Side-chain preferences of a minibinder against bacterial enoyl-CoA hydratase

The binder, a 70-residue helical miniprotein, covered a surface of bacterial enoyl-CoA hydratase formed from loops, strands and helices, where aromatic side chains lay among serines and charged residues. All structures and effects described here are predictions from a model, and none was checked by experiment.

Target sequence: MLTENRNQILIVTLNRPEKSNSLNLQIRDELENVFNVNASNESVKAILLNSSGKHFSSGYDLEEVVRTKLESFRHRILEYHYALYSFPKPVVTILKGFASAGGFDLALCGDYIISEKKAILFRPEIRFGGPPLITTLARKVGPNKSLSLTLKGDPIRSSQALSLGIIDEIYEGDDILQHSVQVASKLSQWNLNMLSTLKGISNNYFIGNLYENLKNEFDAFASVLEDPKFFQKVQEYAGTIQQ

Starting binder: GLTIEEKTEKTLEILEALKGSTLPWFIALGKVDPLIDFIAEIVRDEDDDDDDEEELKELVRETLEEFLAQ

Predicted structure:
């Protein structure tokens, strides 16, 4: 993961393009730390999430599930999402190519999301029997629409995402990064205590208490993740790909 | 509509995009048919005329099998 501070905009770039920016434990820990540390850092007024390569992120790395105890995994995933979604300053996401599963959830932490024209958002978990996360999308479209989109599990193209209010802008110019830095600069010129308060109020209206609702959601899925048959299948596959 | 070559290239692009995560999850959980359906939905243009769904799924399956054999 790469970081660059450009005029108080901290540009955070996913840089694992050979694995389609899959979110292993190291990347998630780095993201969590960047958000937590910069919540009070006066040299940072906003975070801009970017990715190298063609795609934003393909989701969570399967090998982590094999190597980590599920209770620890659930707690770490909870703290990770809370750090992203409780960040008190503006977050801008640049959406490119595919954003899938946990990668979609990462993209959604942006208060303002700027997409390339051909980007596609996926919630595939329902299709493979993994637990989908409703809370992150509910922040954008409300809980009812988040549920219906997640149960349907169809790919969401950038134009549809714009129409649904999932993303804020499709940018077709030559330099999406420069444009997005300018947007982040405009969003961060306001009183940050007021913005943090407004983000808290908005979360309360759409998803209730952020920490408690994330915790309840991850706890409700514990039985799926802790199913011995689920683990056995994942462990067997992980053993074959290591050979 | 897309040619066979164009559908194959789109399938490969999707497989490359998902190989770091989403793809391994489908495979590990034995959900190959749902994966093929999912990829076929992405390859099929929203505005395309009536493509043969079973022919598209078979193309996706063959492309997936070759991709996984590497």
């Amino acid at each position: 993961m790469l970081t660059e501070n450009r005029n108080q905009i901290l540009i955070v770039t996913l840089n694992r393009p050979e694995k389609s920016n899959s979110l292993n434990l190291q990347i998630r820990d780095e993201l969590e730390n960047v958000f937590n540390v910069n919540a009070s850092n006066e040299s940072v007024k906003a975070i801009l999430l970017n990715s190298s390569g063609k795609h934003f992120s393909s989701g969570y790395d399967l090998e982590e599930v094999v190597r980590t105890k599920l209770e620890s995994f659930r707690h770490r995933i909870l703290e990770y999402h809370y750090a992203l979604y409780s960040f008190p300053k503006p977050v801008v996401t640049i959406l490119k190519g595919f954003a899938s599963a946990g990668g979609f959830d990462l993209a959604l932490c942006g208060d303002y999301i700027i997409s390339e024209k051909k980007a596609i958002l996926f919630r595939p978990e329902i299709r493979f029997g993994g637990p989908p996360l409703i809370t992150t999308l509910a922040r954008k479209v409300g809980p009812n629409k988040s549920l219906s989109l997640t149960l349907k599990g169809d790919p969401i193209r950038s134009s549809q995402a714009l129409s649904l209010g999932i993303i804020d802008e499709i940018y077709e110019g030559d330099d999406i990064l420069q444009h997005s830095v300018q947007v982040a600069s405009k969003l961060s010129q306001w009183n940050l205590n007021m913005l943090s308060t407004l983000k808290g109020i908005s979360n309360n209206y759409f998803i209730g208490n952020l920490y408690e609702n994330l915790k309840n959601e991850f706890d409700a899925f514990a039985s799926v993740l802790e199913d011995p048959k689920f683990f056995q299948k994942v462990q067997e596959y992980a053993g074959t790909i290591q050979q | 509509g897309l040619t066979i070559e164009e559908k194959t290239e789109k399938t490969l692009e999707i497989l490359e995009a998902l190989k770091g995560s989403t793809l391994p999850w489908f495979i590990a959980l034995g959900k190959v048919d749902p994966l093929i359906d999912f990829i076929a939905e992405i390859v099929r243009d929203e505005d395309d005329d009536d493509d043969d769904e079973e022919e598209l799924k078979e193309l996706v399956r063959e492309t997936l099998e070759e991709f996984l054999a590497q």

The binder's first helix lay against target F98 and F122, its second against F128, F230 and Y237, and its third against F122, R127 and R157. Each design was made from, and compared with, the best sequence so far, called the reference.

The first design carried A17Q in helix 1, where alanine touched target H55 and F98 and made a backbone hydrogen bond to target S20. It underperformed in silico. Glutamine added a hydrogen bond to H55, but binder E16 and S21 lost theirs to target S20 and Y60, respectively, suggesting that the polar amide fitted at its neighbours' expense.

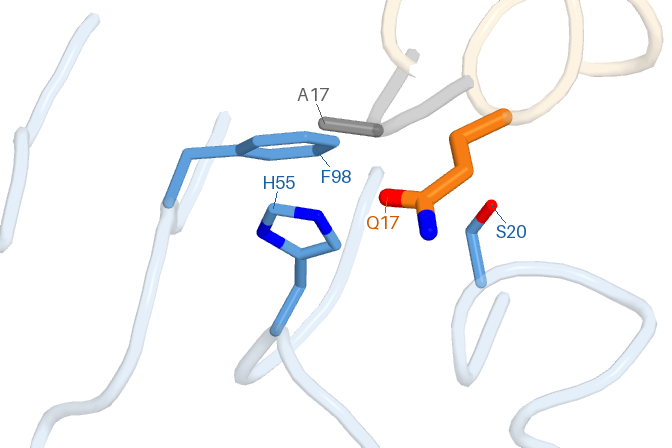
A17Q, with the old side chain in gray, the new one in orange, and target S20, H55 and F98 in blue. Only one of the repeated predictions is pictured each time, with dashes for its possible hydrogen bonds; only those that persist from model to model count as bonds in the text.

L29G removed a helix 2 side chain that rested on target F128 and F230. The mutation was predicted to be tolerated, without benefit. Glycine only grazed F230, so the leucine's packing was probably dispensable.

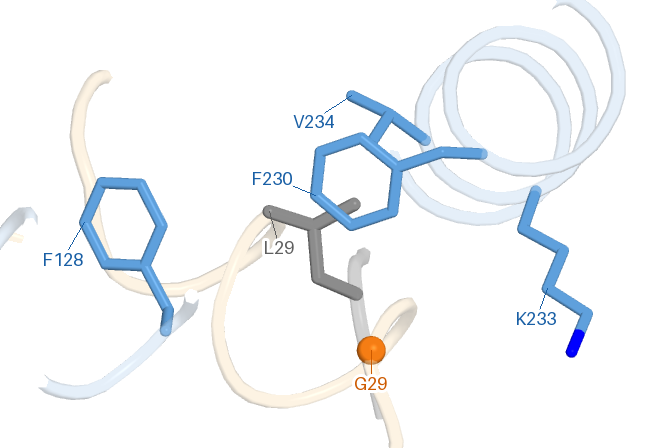
L29G beside target F128, F230, K233 and V234.

G20H altered the loop after helix 1, where glycine made only glancing contact with target K19, S20, S22 and S58. This design outperformed the starting binder in silico and became the reference. Histidine lay against target K19, and its backbone hydrogen-bonded to that of target L62. A side chain here may help seat the loop.

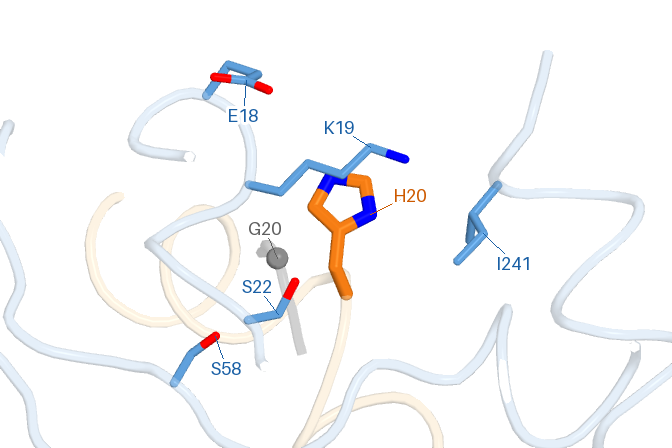
G20H with target K19, S22 and S58.

In helix 2, F26Q replaced a ring that contacted target P124, R127 and F128. It was predicted to be damaging. Glutamine retained only F128, and binder W25 and L29 both lost their packing against that residue. The nonpolar ring probably helped hold the helix on this patch.

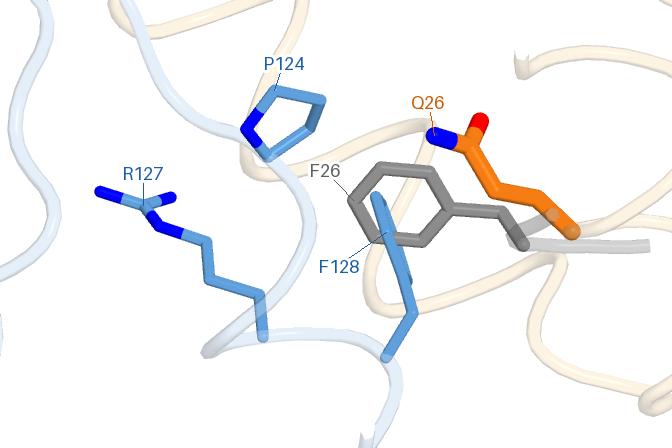
F26Q facing target P124, R127 and F128.

P24F exchanged a helix 2 proline that touched target L62 and Y237. The design performed on a par with the reference in silico. Phenylalanine met the same partners while nearby binder residues gained some contacts and lost others, so the added bulk apparently brought no net benefit.

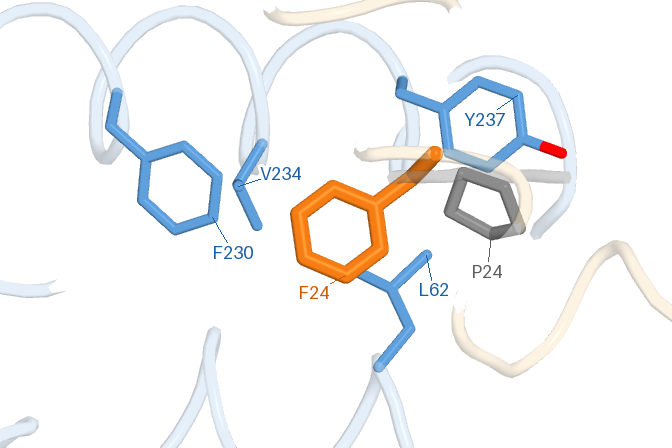
P24F near target L62, F230, V234 and Y237.

E46W changed the loop after helix 3, where glutamate lay against target R157 and formed a salt bridge with it. The substitution was predicted to be harmless. Tryptophan settled on target I120 instead, perhaps trading the charge pair for nonpolar contact of similar value.

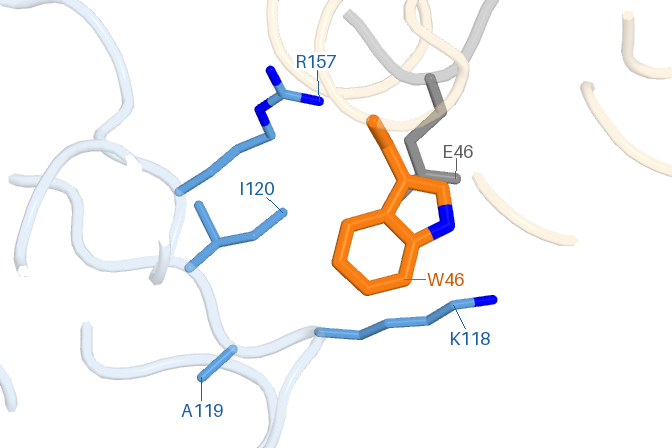
E46W with target I120 and R157.

E41M replaced a helix 3 glutamate that paired with target R127 and touched P155, but also sat near the target's negatively charged D154. The predicted effect was neutral. Methionine packed against all three and made a backbone hydrogen bond to target R157. Relief of repulsion may have balanced the loss of salt bridges, including those from binder D45 and E46 to R157.

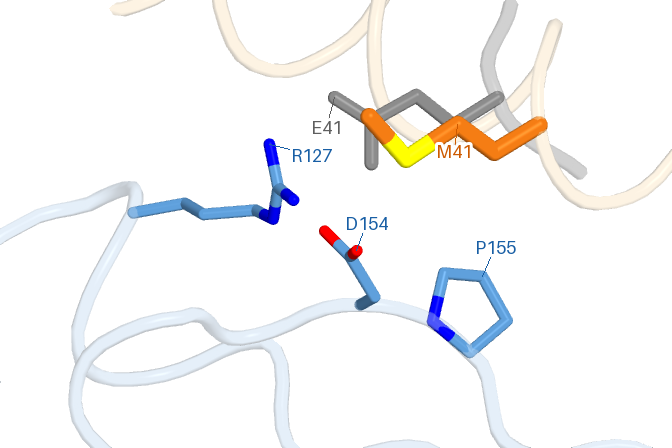
E41M beside target R127, D154 and P155.

L29R put a charge in place of the leucine lying on target F128 and F230. It was predicted to be tolerated. Arginine kept both contacts, hydrogen-bonded to the F128 backbone and formed a salt bridge with target D227. Binder D45 lost its bridge to target R157, which may have offset these gains.

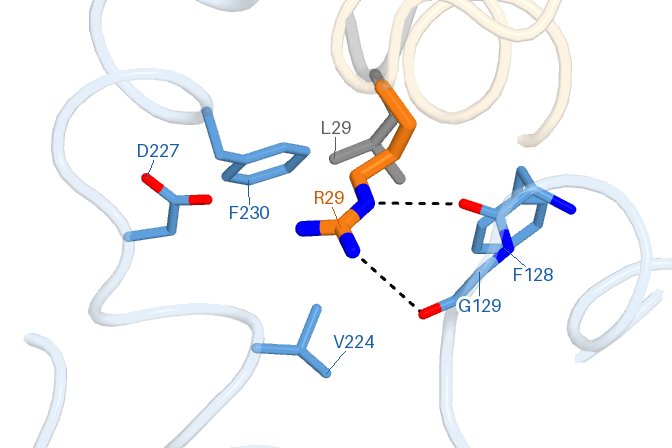
L29R among target F128, D227 and F230.

W25F shrank the helix 2 ring that touched target V65, F128, F221, L225 and F230. In silico, the design matched the reference. Phenylalanine contacted target F128, F230 and V234, suggesting that a smaller aromatic group covered this hydrophobic patch adequately.

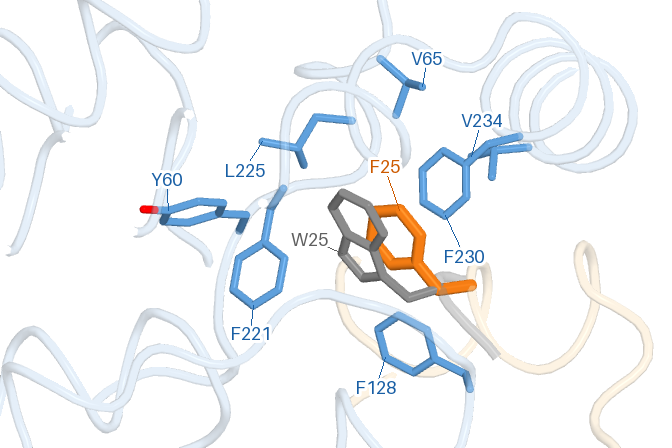
W25F with target V65, F128, F221, L225, F230 and V234.

H20D replaced the loop histidine that leaned on target K19 and bonded to the backbone of target L62. The exchange was predicted to be harmless but no improvement, so histidine stayed. Aspartate preserved both interactions and added a salt bridge to K19. The contacts the two residues shared thus seemed to matter more than ring or charge.

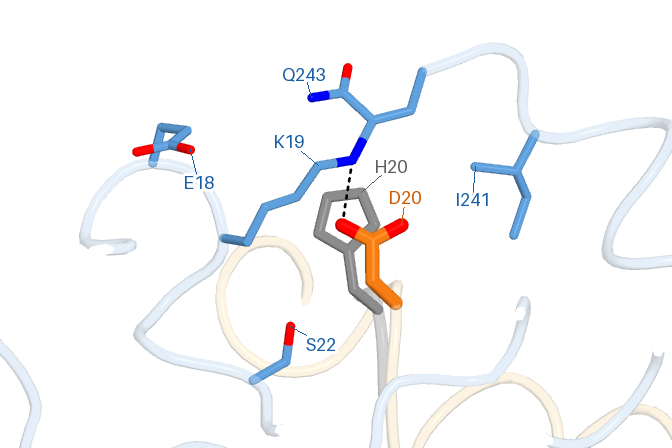
H20D near target E18, K19 and S22.

L29Q placed a neutral polar side chain where leucine met target F128 and F230. It was predicted to be neither helpful nor harmful. Glutamine gave up F128 but touched F230 and hydrogen-bonded to its backbone, consistent with a position that made few chemical demands.

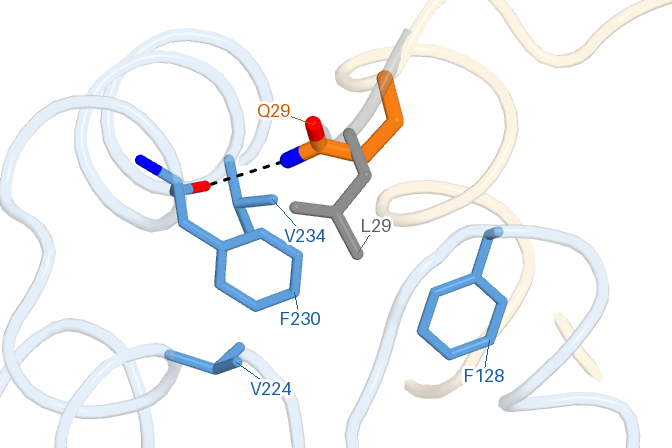
L29Q beside target F128, V224, F230 and V234.

In helix 3, F38M replaced a ring that contacted target F122, P124, R127 and P155. The mutation was predicted to be advantageous and joined G20H in the reference. Methionine kept all these partners except P155. Around target R157, binder E41 and R44 gained backbone hydrogen bonds while D45 and E46 lost salt bridges. A flexible chain may have let the helix settle better, but similar shifts accompanied the neutral E41M, so the contacts alone did not explain the gain.

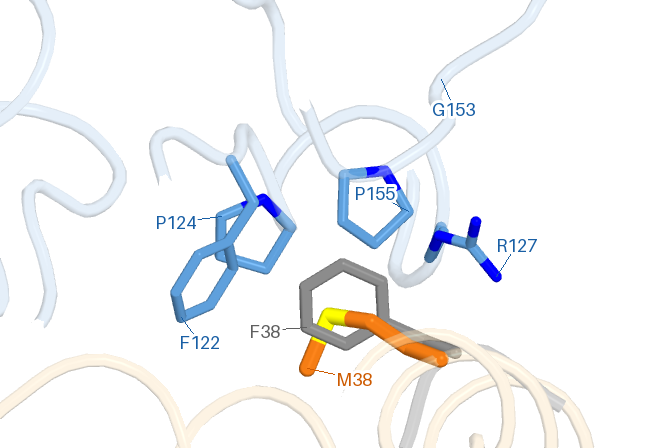
F38M facing target F122, P124, R127 and P155.

A17F enlarged the helix 1 alanine, which in this reference touched target F98 and made a backbone hydrogen bond to target S58. It was predicted to be helpful and was carried forward. Phenylalanine lay against target S20, H55, S57, S58, F98, S100 and F122, with backbone hydrogen bonds to both S20 and S58. Binder E13 also gained a hydrogen bond to H55, and binder E46 recovered its salt bridge to target R157. The ring probably filled a partly aromatic pocket that alanine had left open and that suited polar glutamine poorly.

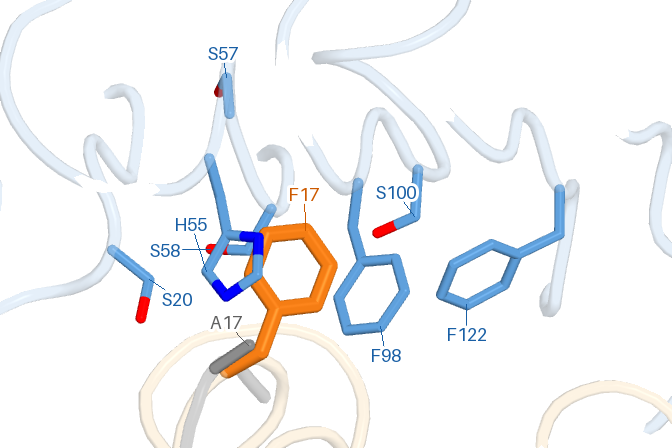
A17F among target S20, H55, S57, S58, F98, S100 and F122.

F17L exchanged that ring, with its contacts to the pocket's serines and aromatic residues, for a branched aliphatic chain. The design underperformed the reference in silico. Leucine still reached target H55, S58, F98 and F122, but lost target S20, S57 and S100. Hydrophobicity alone therefore seemed unable to replace the ring's size and flat shape.

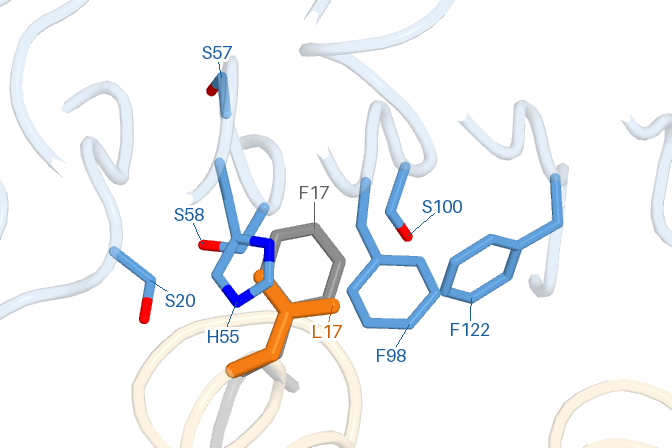
F17L with target S20, H55, S57, S58, F98, S100 and F122.

L29I moved the branch point of the helix 2 side chain resting on target F128 and F230. It was predicted to be tolerated and left the reference unchanged. Isoleucine kept the same partners, as might be expected of so similar a residue.

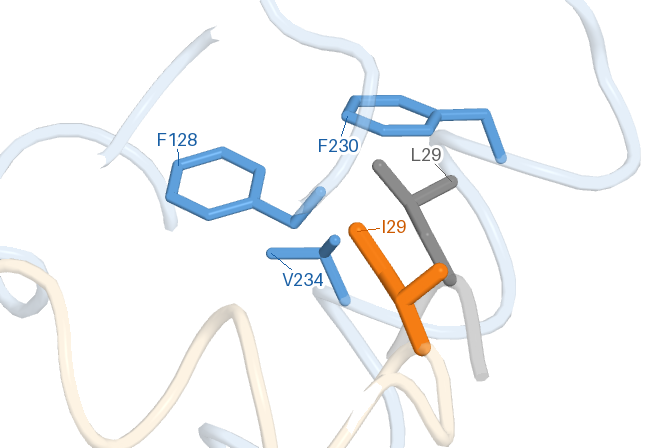
L29I near target F128, F230 and V234.

The best design overall was A17F+G20H+F38M. It outperformed the starting binder in silico by a wide margin, and its interface was predicted with confidence.

Final binder: GLTIEEKTEKTLEILEFLKHSTLPWFIALGKVDPLIDMIAEIVRDEDDDDDDEEELKELVRETLEEFLAQ

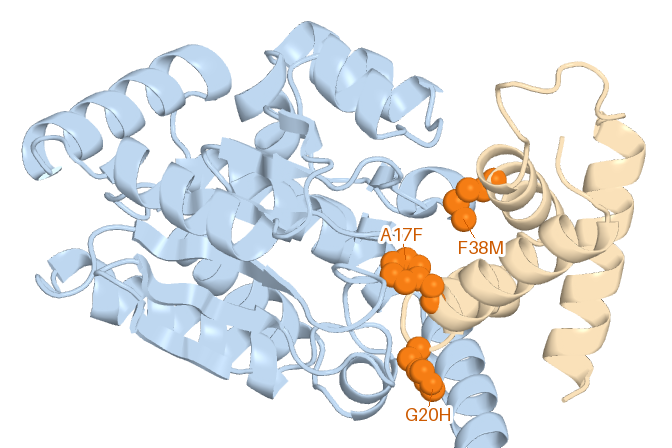
The final complex, with the target in pale blue, the binder in pale orange and the side chains of A17F+G20H+F38M as orange spheres.

On this target, the predictions favored an interface carried by binder positions 17, 20, 26 and 38. They preferred phenylalanine at 17, in the pocket lined by target H55, F98 and F122, and histidine or aspartate at 20, against target K19. They also favored keeping phenylalanine at 26, on target P124, R127 and F128, and using methionine rather than phenylalanine at 38, on target F122, P124 and R127. Either tryptophan or phenylalanine served at 25, position 29 accepted every residue tried, and the single substitutions at 24, 41 and 46 made little difference. An extra side-chain hydrogen bond or salt bridge did not in itself improve predicted binding. The choices to avoid, according to the model, were alanine, glutamine or leucine at 17, glycine at 20 and glutamine at 26.